# Redesigning a nanobody against aq_1176

Our target was the uncharacterized protein aq_1176 from *Aquifex aeolicus*.

Target sequence: MATKAIPKEQWEKYFDNLSKNLPAVEVQLEVVDKEIGDQVEVEYSPLLGLSYDPKDDVFEIQFRETHDHLIYHPKEIYVEEEDGKITTIEVVDKEGTRYILRIKPAIPLPE

Starting nanobody, numbered sequentially along its chain: QLQLVESGGGLVQPGGSLRLSCEASGFDVDKYSTYWYRQAPGKQRELVAFIIRFGRTAYADSVKGRFTISRDNAKNTVYLQMNSLRPEDTAIYYCAKGRISSRESVDYWGKGTPVTVSS

The predicted pose of the binder on its target:
Amino acid sequence: MATKAIPKEQWEKYFDNLSKNLPAVEVQLEVVDKEIGDQVEVEYSPLLGLSYDPKDDVFEIQFRETHDHLIYHPKEIYVEEEDGKITTIEVVDKEGTRYILRIKPAIPLPE
Amino acid sequence: QLQLVESGGGLVQPGGSLRLSCEASGFDVDKYSTYWYRQAPGKQRELVAFIIRFGRTAYADSVKGRFTISRDNAKNTVYLQMNSLRPEDTAIYYCAKGRISSRESVDYWGKGTPVTVSS
Repeated sequence: MATKAIPKEQWEKYFDNLSKNLPAVEVQLEVVDKEIGDQVEVEYSPLLGLSYDPKDDVFEIQFRETHDHLIYHPKEIYVEEEDGKITTIEVVDKEGTRYILRIKPAIPLPE
Repeated sequence: QLQLVESGGGLVQPGGSLRLSCEASGFDVDKYSTYWYRQAPGKQRELVAFIIRFGRTAYADSVKGRFTISRDNAKNTVYLQMNSLRPEDTAIYYCAKGRISSRESVDYWGKGTPVTVSS
């Protein structure tokens, strides 16, 4: 198991490449906020795509069966790997709120 | 300037098929999410189907298995193939462009193409 910080200059390309080859997976979205606490915002649901838009400085999570989730002004993005595949993505915004995306089954690293 | 032009609507009998086209100009359809909405008289506009910029699709429950959204990047056009049409599919069908990051922020709407399903 390894956790890697993805440099911000690589976010757009990293997540575009990940999403272009995305297999059928479900993602759970957990949000951890200092003032509101820890909540599961989305139970495991089919994922359509992940994007970082540098123009608006927003990380987008697109689900098939519920609305998109937007993370404005992400500061840090971490990827957790197990056996060469991604199991978890964590996005930390500028307010310190943590968005934890757990992916089932694990997906290949982007090329 | 940005434009979305729907075509292919018309009158069709129940059980029939139609293929709607949404030709875009002023932007590339593979850079944004594209939506098909419909609105029957006196009702709210409802989402029918969409395709994200990566090509994956989603459908309203009422049309799953009958409608198929697709995209032709070379023609800068998004299609809605509508099969097994029912009278309740009667509506004006609108193509819409999202912002890069959110379908809730529809950026541009087409003018719509009417579809009537009637015996």

Every structure and binding effect you will meet was computed by a predictive model, not measured.

## Step 1: I52R+R103P

Let's begin with the binder's Ile52, in CDR2, which rested against target Leu48 and Gln62, and its Arg103, in CDR3, which grazed target Asp68.

With arginine and proline in their places, predicted affinity was lower, and no reliable pose emerged. A charge may have suited Leu48 poorly, or proline may have constrained the loop.

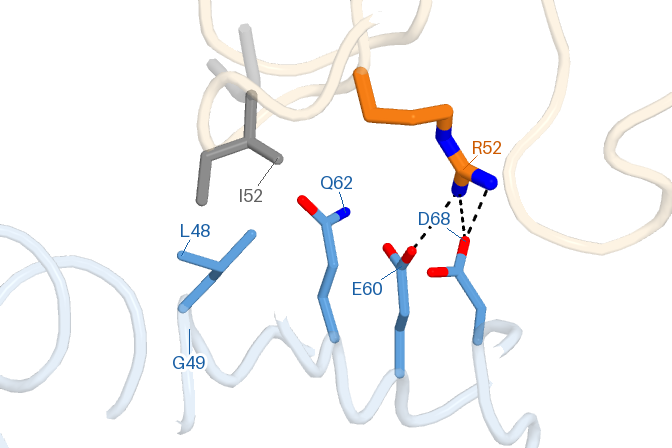
I52R near target Leu48 and Gln62, with the old side chain gray, the new one orange and target residues blue. The close-ups each come from a single predicted structure, whose polar contacts are dashed; the text follows the consensus of the predictions, so the two can differ.

## Step 2: F54H+T57E

Back on the starting nanobody, Phe54 lay against target Asp16, Ser19 and Lys20, while binder Thr57 brushed target Leu48 and Arg64.

This pair lowered predicted affinity and left the binder's placement uncertain. Perhaps the smaller, more polar histidine covered that target helix less well, though the glutamate could also have contributed.

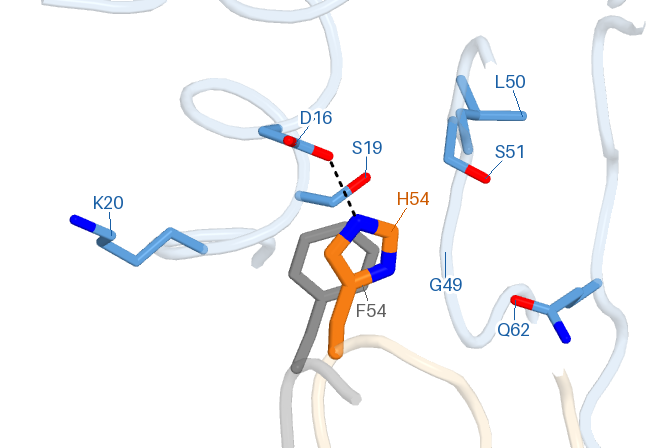
F54H with target Asp16, Ser19 and Lys20.

## Step 3: A58E+R103Y

Next came binder Ala58, which touched target Arg64, and again Arg103, with its marginal contact to target Asp68.

Predicted affinity was far lower, so the start remained the best design so far. You might have expected glutamate to pair with Arg64, but there was no dependable pose to show that or explain the loss.

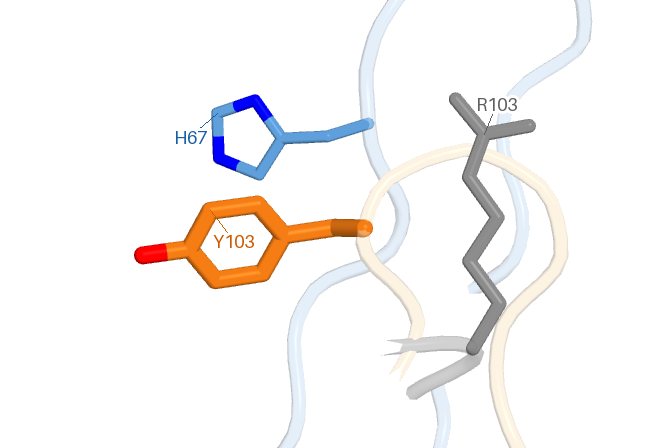
R103Y near target His67, with the old binder laid onto the new pose.

## Step 4: A58V+I100R

Here binder Ala58, beside target Arg64, became valine. Binder Ile100, which scarcely reached target Asp53 and Glu60, became arginine.

Predicted affinity was higher, and both substitutions were carried forward. Val58 settled against target Leu48, and Arg100 formed salt bridges with target Glu12 and Asp53. Elsewhere in the binder, Ser101 gained hydrogen bonds to target Ser51 and Glu60, while Ser33 and Arg53 lost theirs to target Gln62 and Ser51. Either match could have helped: hydrophobic against hydrophobic, or positive against negative.

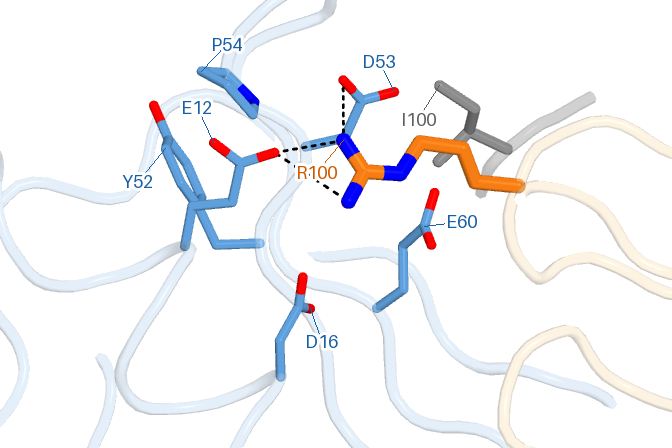
I100R among target Glu12, Asp53 and Glu60.

## Step 5: I52S+S101A+R103L

In this new background, binder Ile52 touched target Leu48, and Ser101 held its new hydrogen bonds. Binder Arg103 now bonded to the target backbone and formed a salt bridge with Asp68.

Replacing all three gave far lower predicted affinity. No trustworthy pose remained, plausibly because hydrophobic packing and polar anchors were removed together.

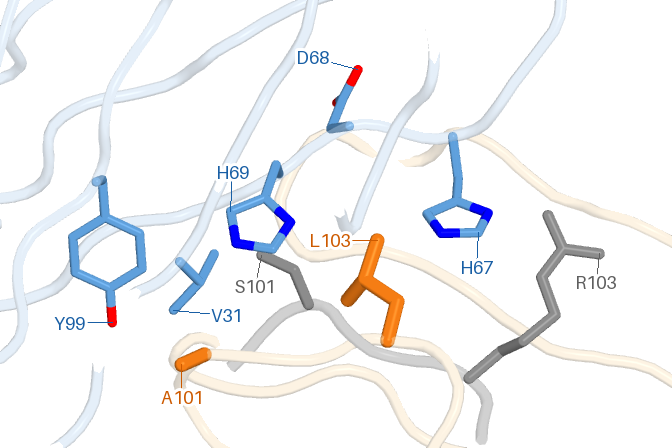
R103L+S101A near target His67, Asp68 and His69, with the old binder overlaid on the new pose.

## Step 6: V29I+T57I+E104D

Now consider binder Val29, which had no steady contact, and Thr57, whose backbone bonded to target Arg64. Binder Glu104 hydrogen-bonded to target His67 but sat near the similarly negative Asp68.

Predicted affinity was essentially unchanged, and the substitutions were not kept. Ile29 found no partner, Ile57 retained the backbone bond, and Asp104 only skimmed His67 and Asp68. Losing a hydrogen bond may have offset the relief from repulsion.

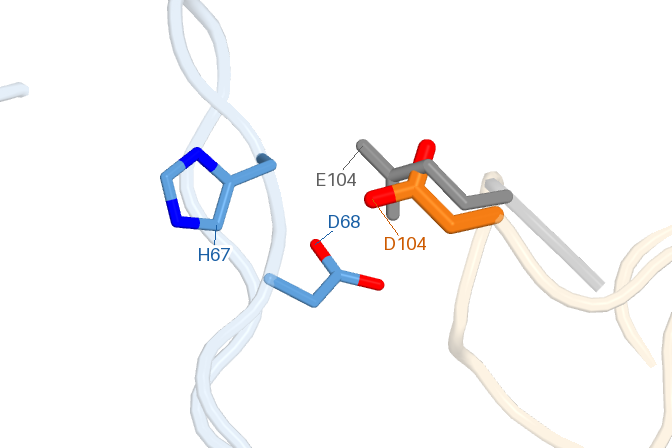
E104D beside target His67 and Asp68.

## Step 7: R56L+R100I

What about these two binder arginines? Arg56 bonded to the backbone of target Ser19 and Leu48 and leaned on Leu22 and Leu48. Arg100 paired with target Glu12 and Asp53.

Without them, predicted affinity was far lower and the pose unresolved. Hydrocarbon side chains cannot supply those polar bonds, which probably mattered, though we could not apportion the loss.

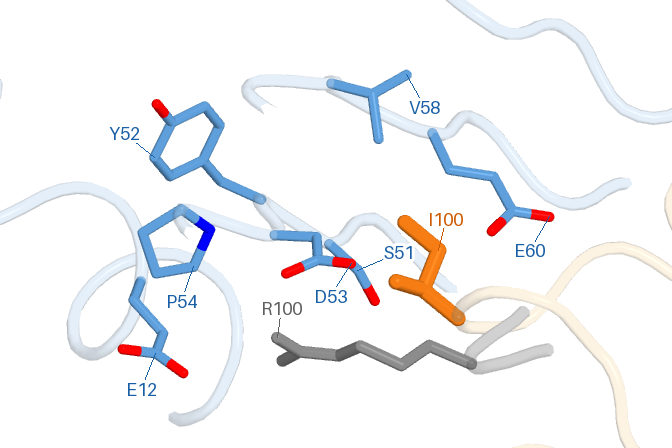
R100I with target Glu12, Asp53 and Glu60.

## Step 8: I52W+S102H

Both binder positions received rings: Ile52, which contacted target Leu48, and Ser102, which lightly touched target Gln62 and Asp68.

The result was far lower predicted affinity, with no convincing pose. Crowding at either position was a possible cause.

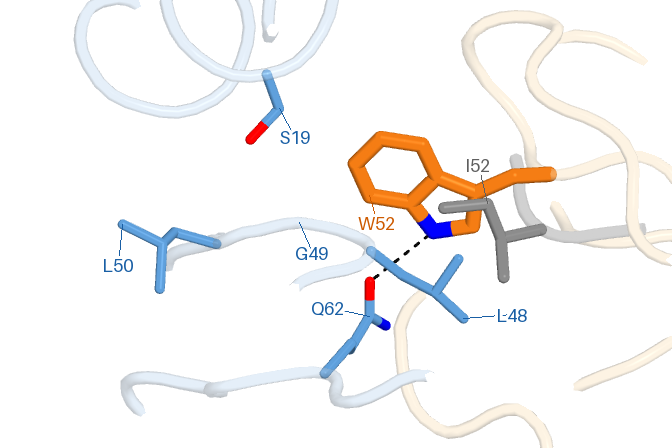
I52W near target Leu48 and Gln62.

## Step 9: R53I+F54K+E104S

Binder Arg53 formed a salt bridge with target Asp16, and its neighbor Phe54 covered the same helix and target Ser51. Binder Glu104 still bonded to target His67.

Predicted affinity came out far lower, and the binder could not be placed reliably. Removing both a charge pair and an aromatic surface may have loosened its hold on the helix.

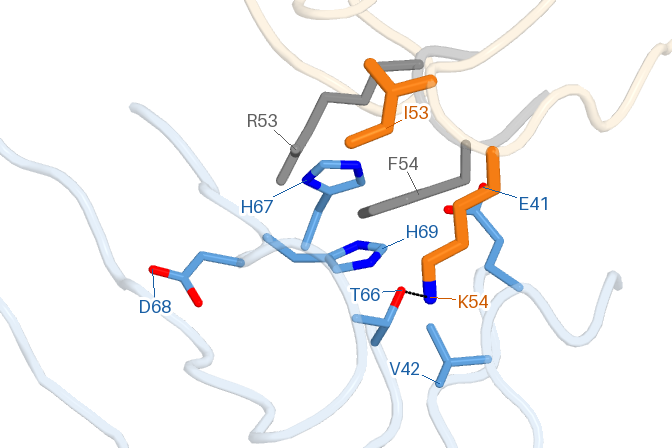
F54K+R53I near target Glu41, His67 and Asp68, with the old binder superimposed on the new pose.

## Step 10: I52R+R53H+S101R

We return to three binder residues: Ile52 against target Leu48, Arg53 paired with target Asp16, and Ser101 bonded to target Ser51, Glu60 and Gln62.

Together, these substitutions made predicted affinity far lower. With no credible pose, we could only suspect that the bulky arginines fitted badly, or that mostly neutral histidine could not sustain the salt bridge.

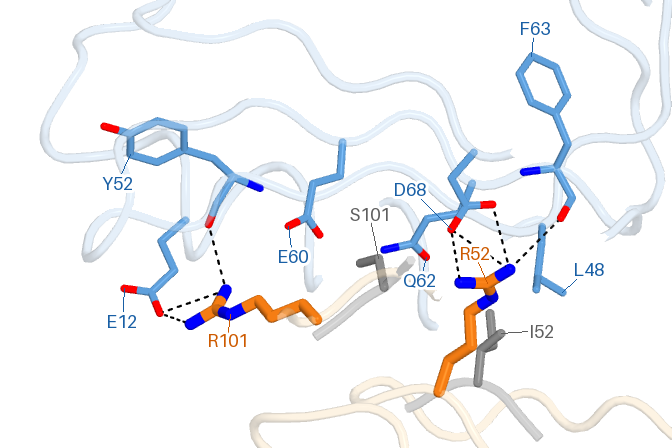
S101R+I52R with target Leu48, Glu60 and Gln62.

## Step 11: S102T+E104S

Still in the step 4 design, binder Ser102 hardly reached target Gln62 and Asp68, while Glu104 bonded to target His67.

Predicted affinity was lower. Thr102 gained a hydrogen bond to target Asp68, but Ser104 had no steady partner, and binder Ser101 lost its bonds to target Ser51 and Glu60. That Ser51 also traded contact with binder Phe54 for a bond to Arg53. The losses apparently outweighed the gains.

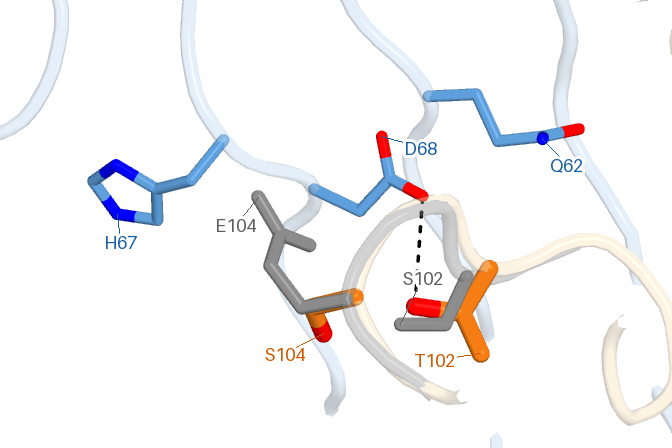
S102T+E104S beside target Gln62, His67 and Asp68.

## Step 12: R53K+T57I+E104D

Recall the partners here: binder Arg53 with target Asp16, the Thr57 backbone with target Arg64, and Glu104 with target His67, close to Asp68.

Predicted affinity was far higher, making this the best design so far. Lys53 and Ile57 preserved the existing bonds, while Asp104 just reached target Leu70. Binder Ser101 exchanged its bonds to target Ser51 and Glu60 for one to Gln62, and binder Ser102 took up Glu60.

That rearrangement, or less repulsion from Asp68, may have helped. Step 6 shared T57I+E104D, which hinted at a role for lysine, but it also carried V29I, so R53K was never isolated.

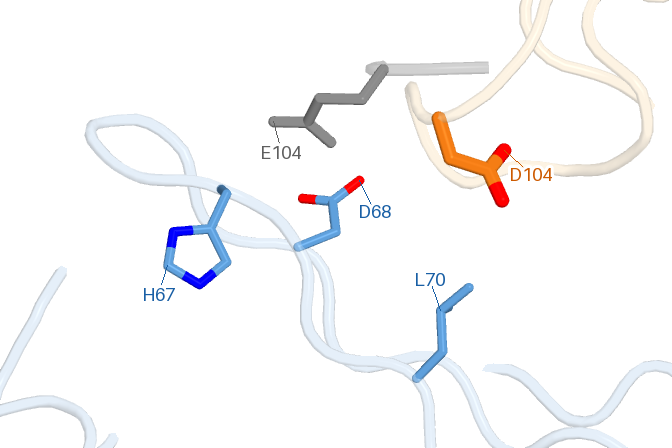
E104D with target His67, Asp68 and Leu70.

## Step 13: D28T+V106I

Neither the binder's Asp28, in CDR1, nor its Val106, in CDR3, touched the target steadily.

The pair gave higher predicted affinity and was kept. Neither new residue made steady contact. Binder Ser102 gained packing against target Gln62, while Asp104 approached the like charge of target Glu60. These contacts did not clearly explain the gain, which may have been indirect.

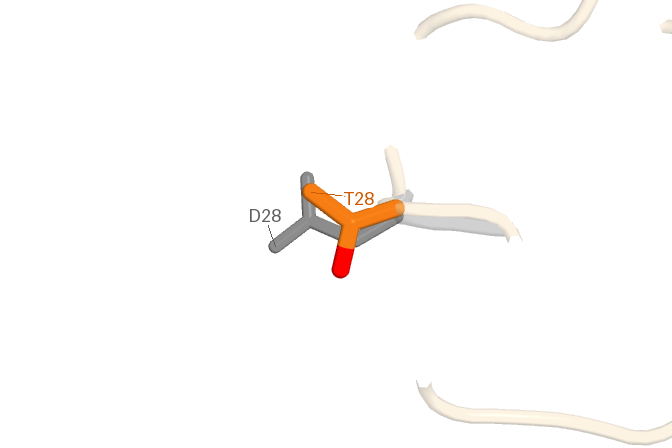
D28T, with no target residue close enough to draw.

## Step 14: R100G+S101H+S102L

By now, binder Arg100 formed salt bridges with target Asp56 and Glu60. Binder Ser101 and Ser102 hydrogen-bonded to target Gln62 and Glu60, respectively, through both backbone and side chain.

Far lower predicted affinity followed, with no well-defined pose, and the substitutions were dropped. Losing the charge and both hydroxyls, while adding bulk, probably disrupted the fit along that target strand.

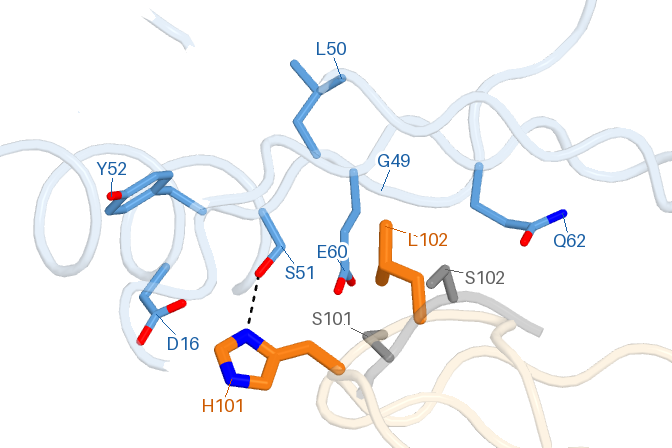
S102L+S101H near target Ser51, Glu60 and Gln62.

## A58V+I100R+R53K+T57I+E104D+D28T+V106I

The overall best design combined steps 4, 12 and 13. Its interface was confidently modelled, and its predicted affinity was far higher than at the start.

Final sequence: QLQLVESGGGLVQPGGSLRLSCEASGFTVDKYSTYWYRQAPGKQRELVAFIIKFGRIVYADSVKGRFTISRDNAKNTVYLQMNSLRPEDTAIYYCAKGRRSSRDSIDYWGKGTPVTVSS

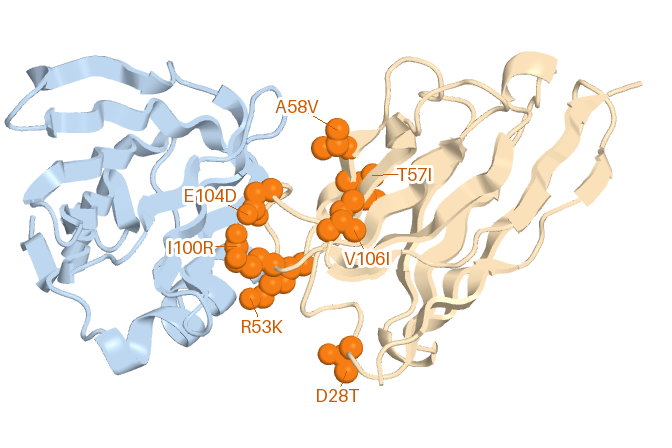
The final complex, with the target pale blue, the binder pale orange and side chains that differ from the start as orange spheres.

So what did this target want? In binder CDR2, the predictions favored branched hydrophobic residues at 52 and 58 against target Leu48, a positive charge at 53 for target Asp16, and phenylalanine at 54 across the helix. Binder Arg56 anchored to the target backbone, while position 57 bonded through its own backbone with either threonine or isoleucine.

In CDR3, they favored arginines at 99, 100 and 103 facing target Asp56, Glu60 and Asp68, with small, hydrogen-bonding serines at 101 and 102 along target Gln62 and Glu60.

They disfavored designs that replaced the binder's Ile52 or Phe54, removed its positive charge at 53, 56, 100 or 103, or enlarged those serines. Since substitutions always came in groups, take each single-position preference as an inference.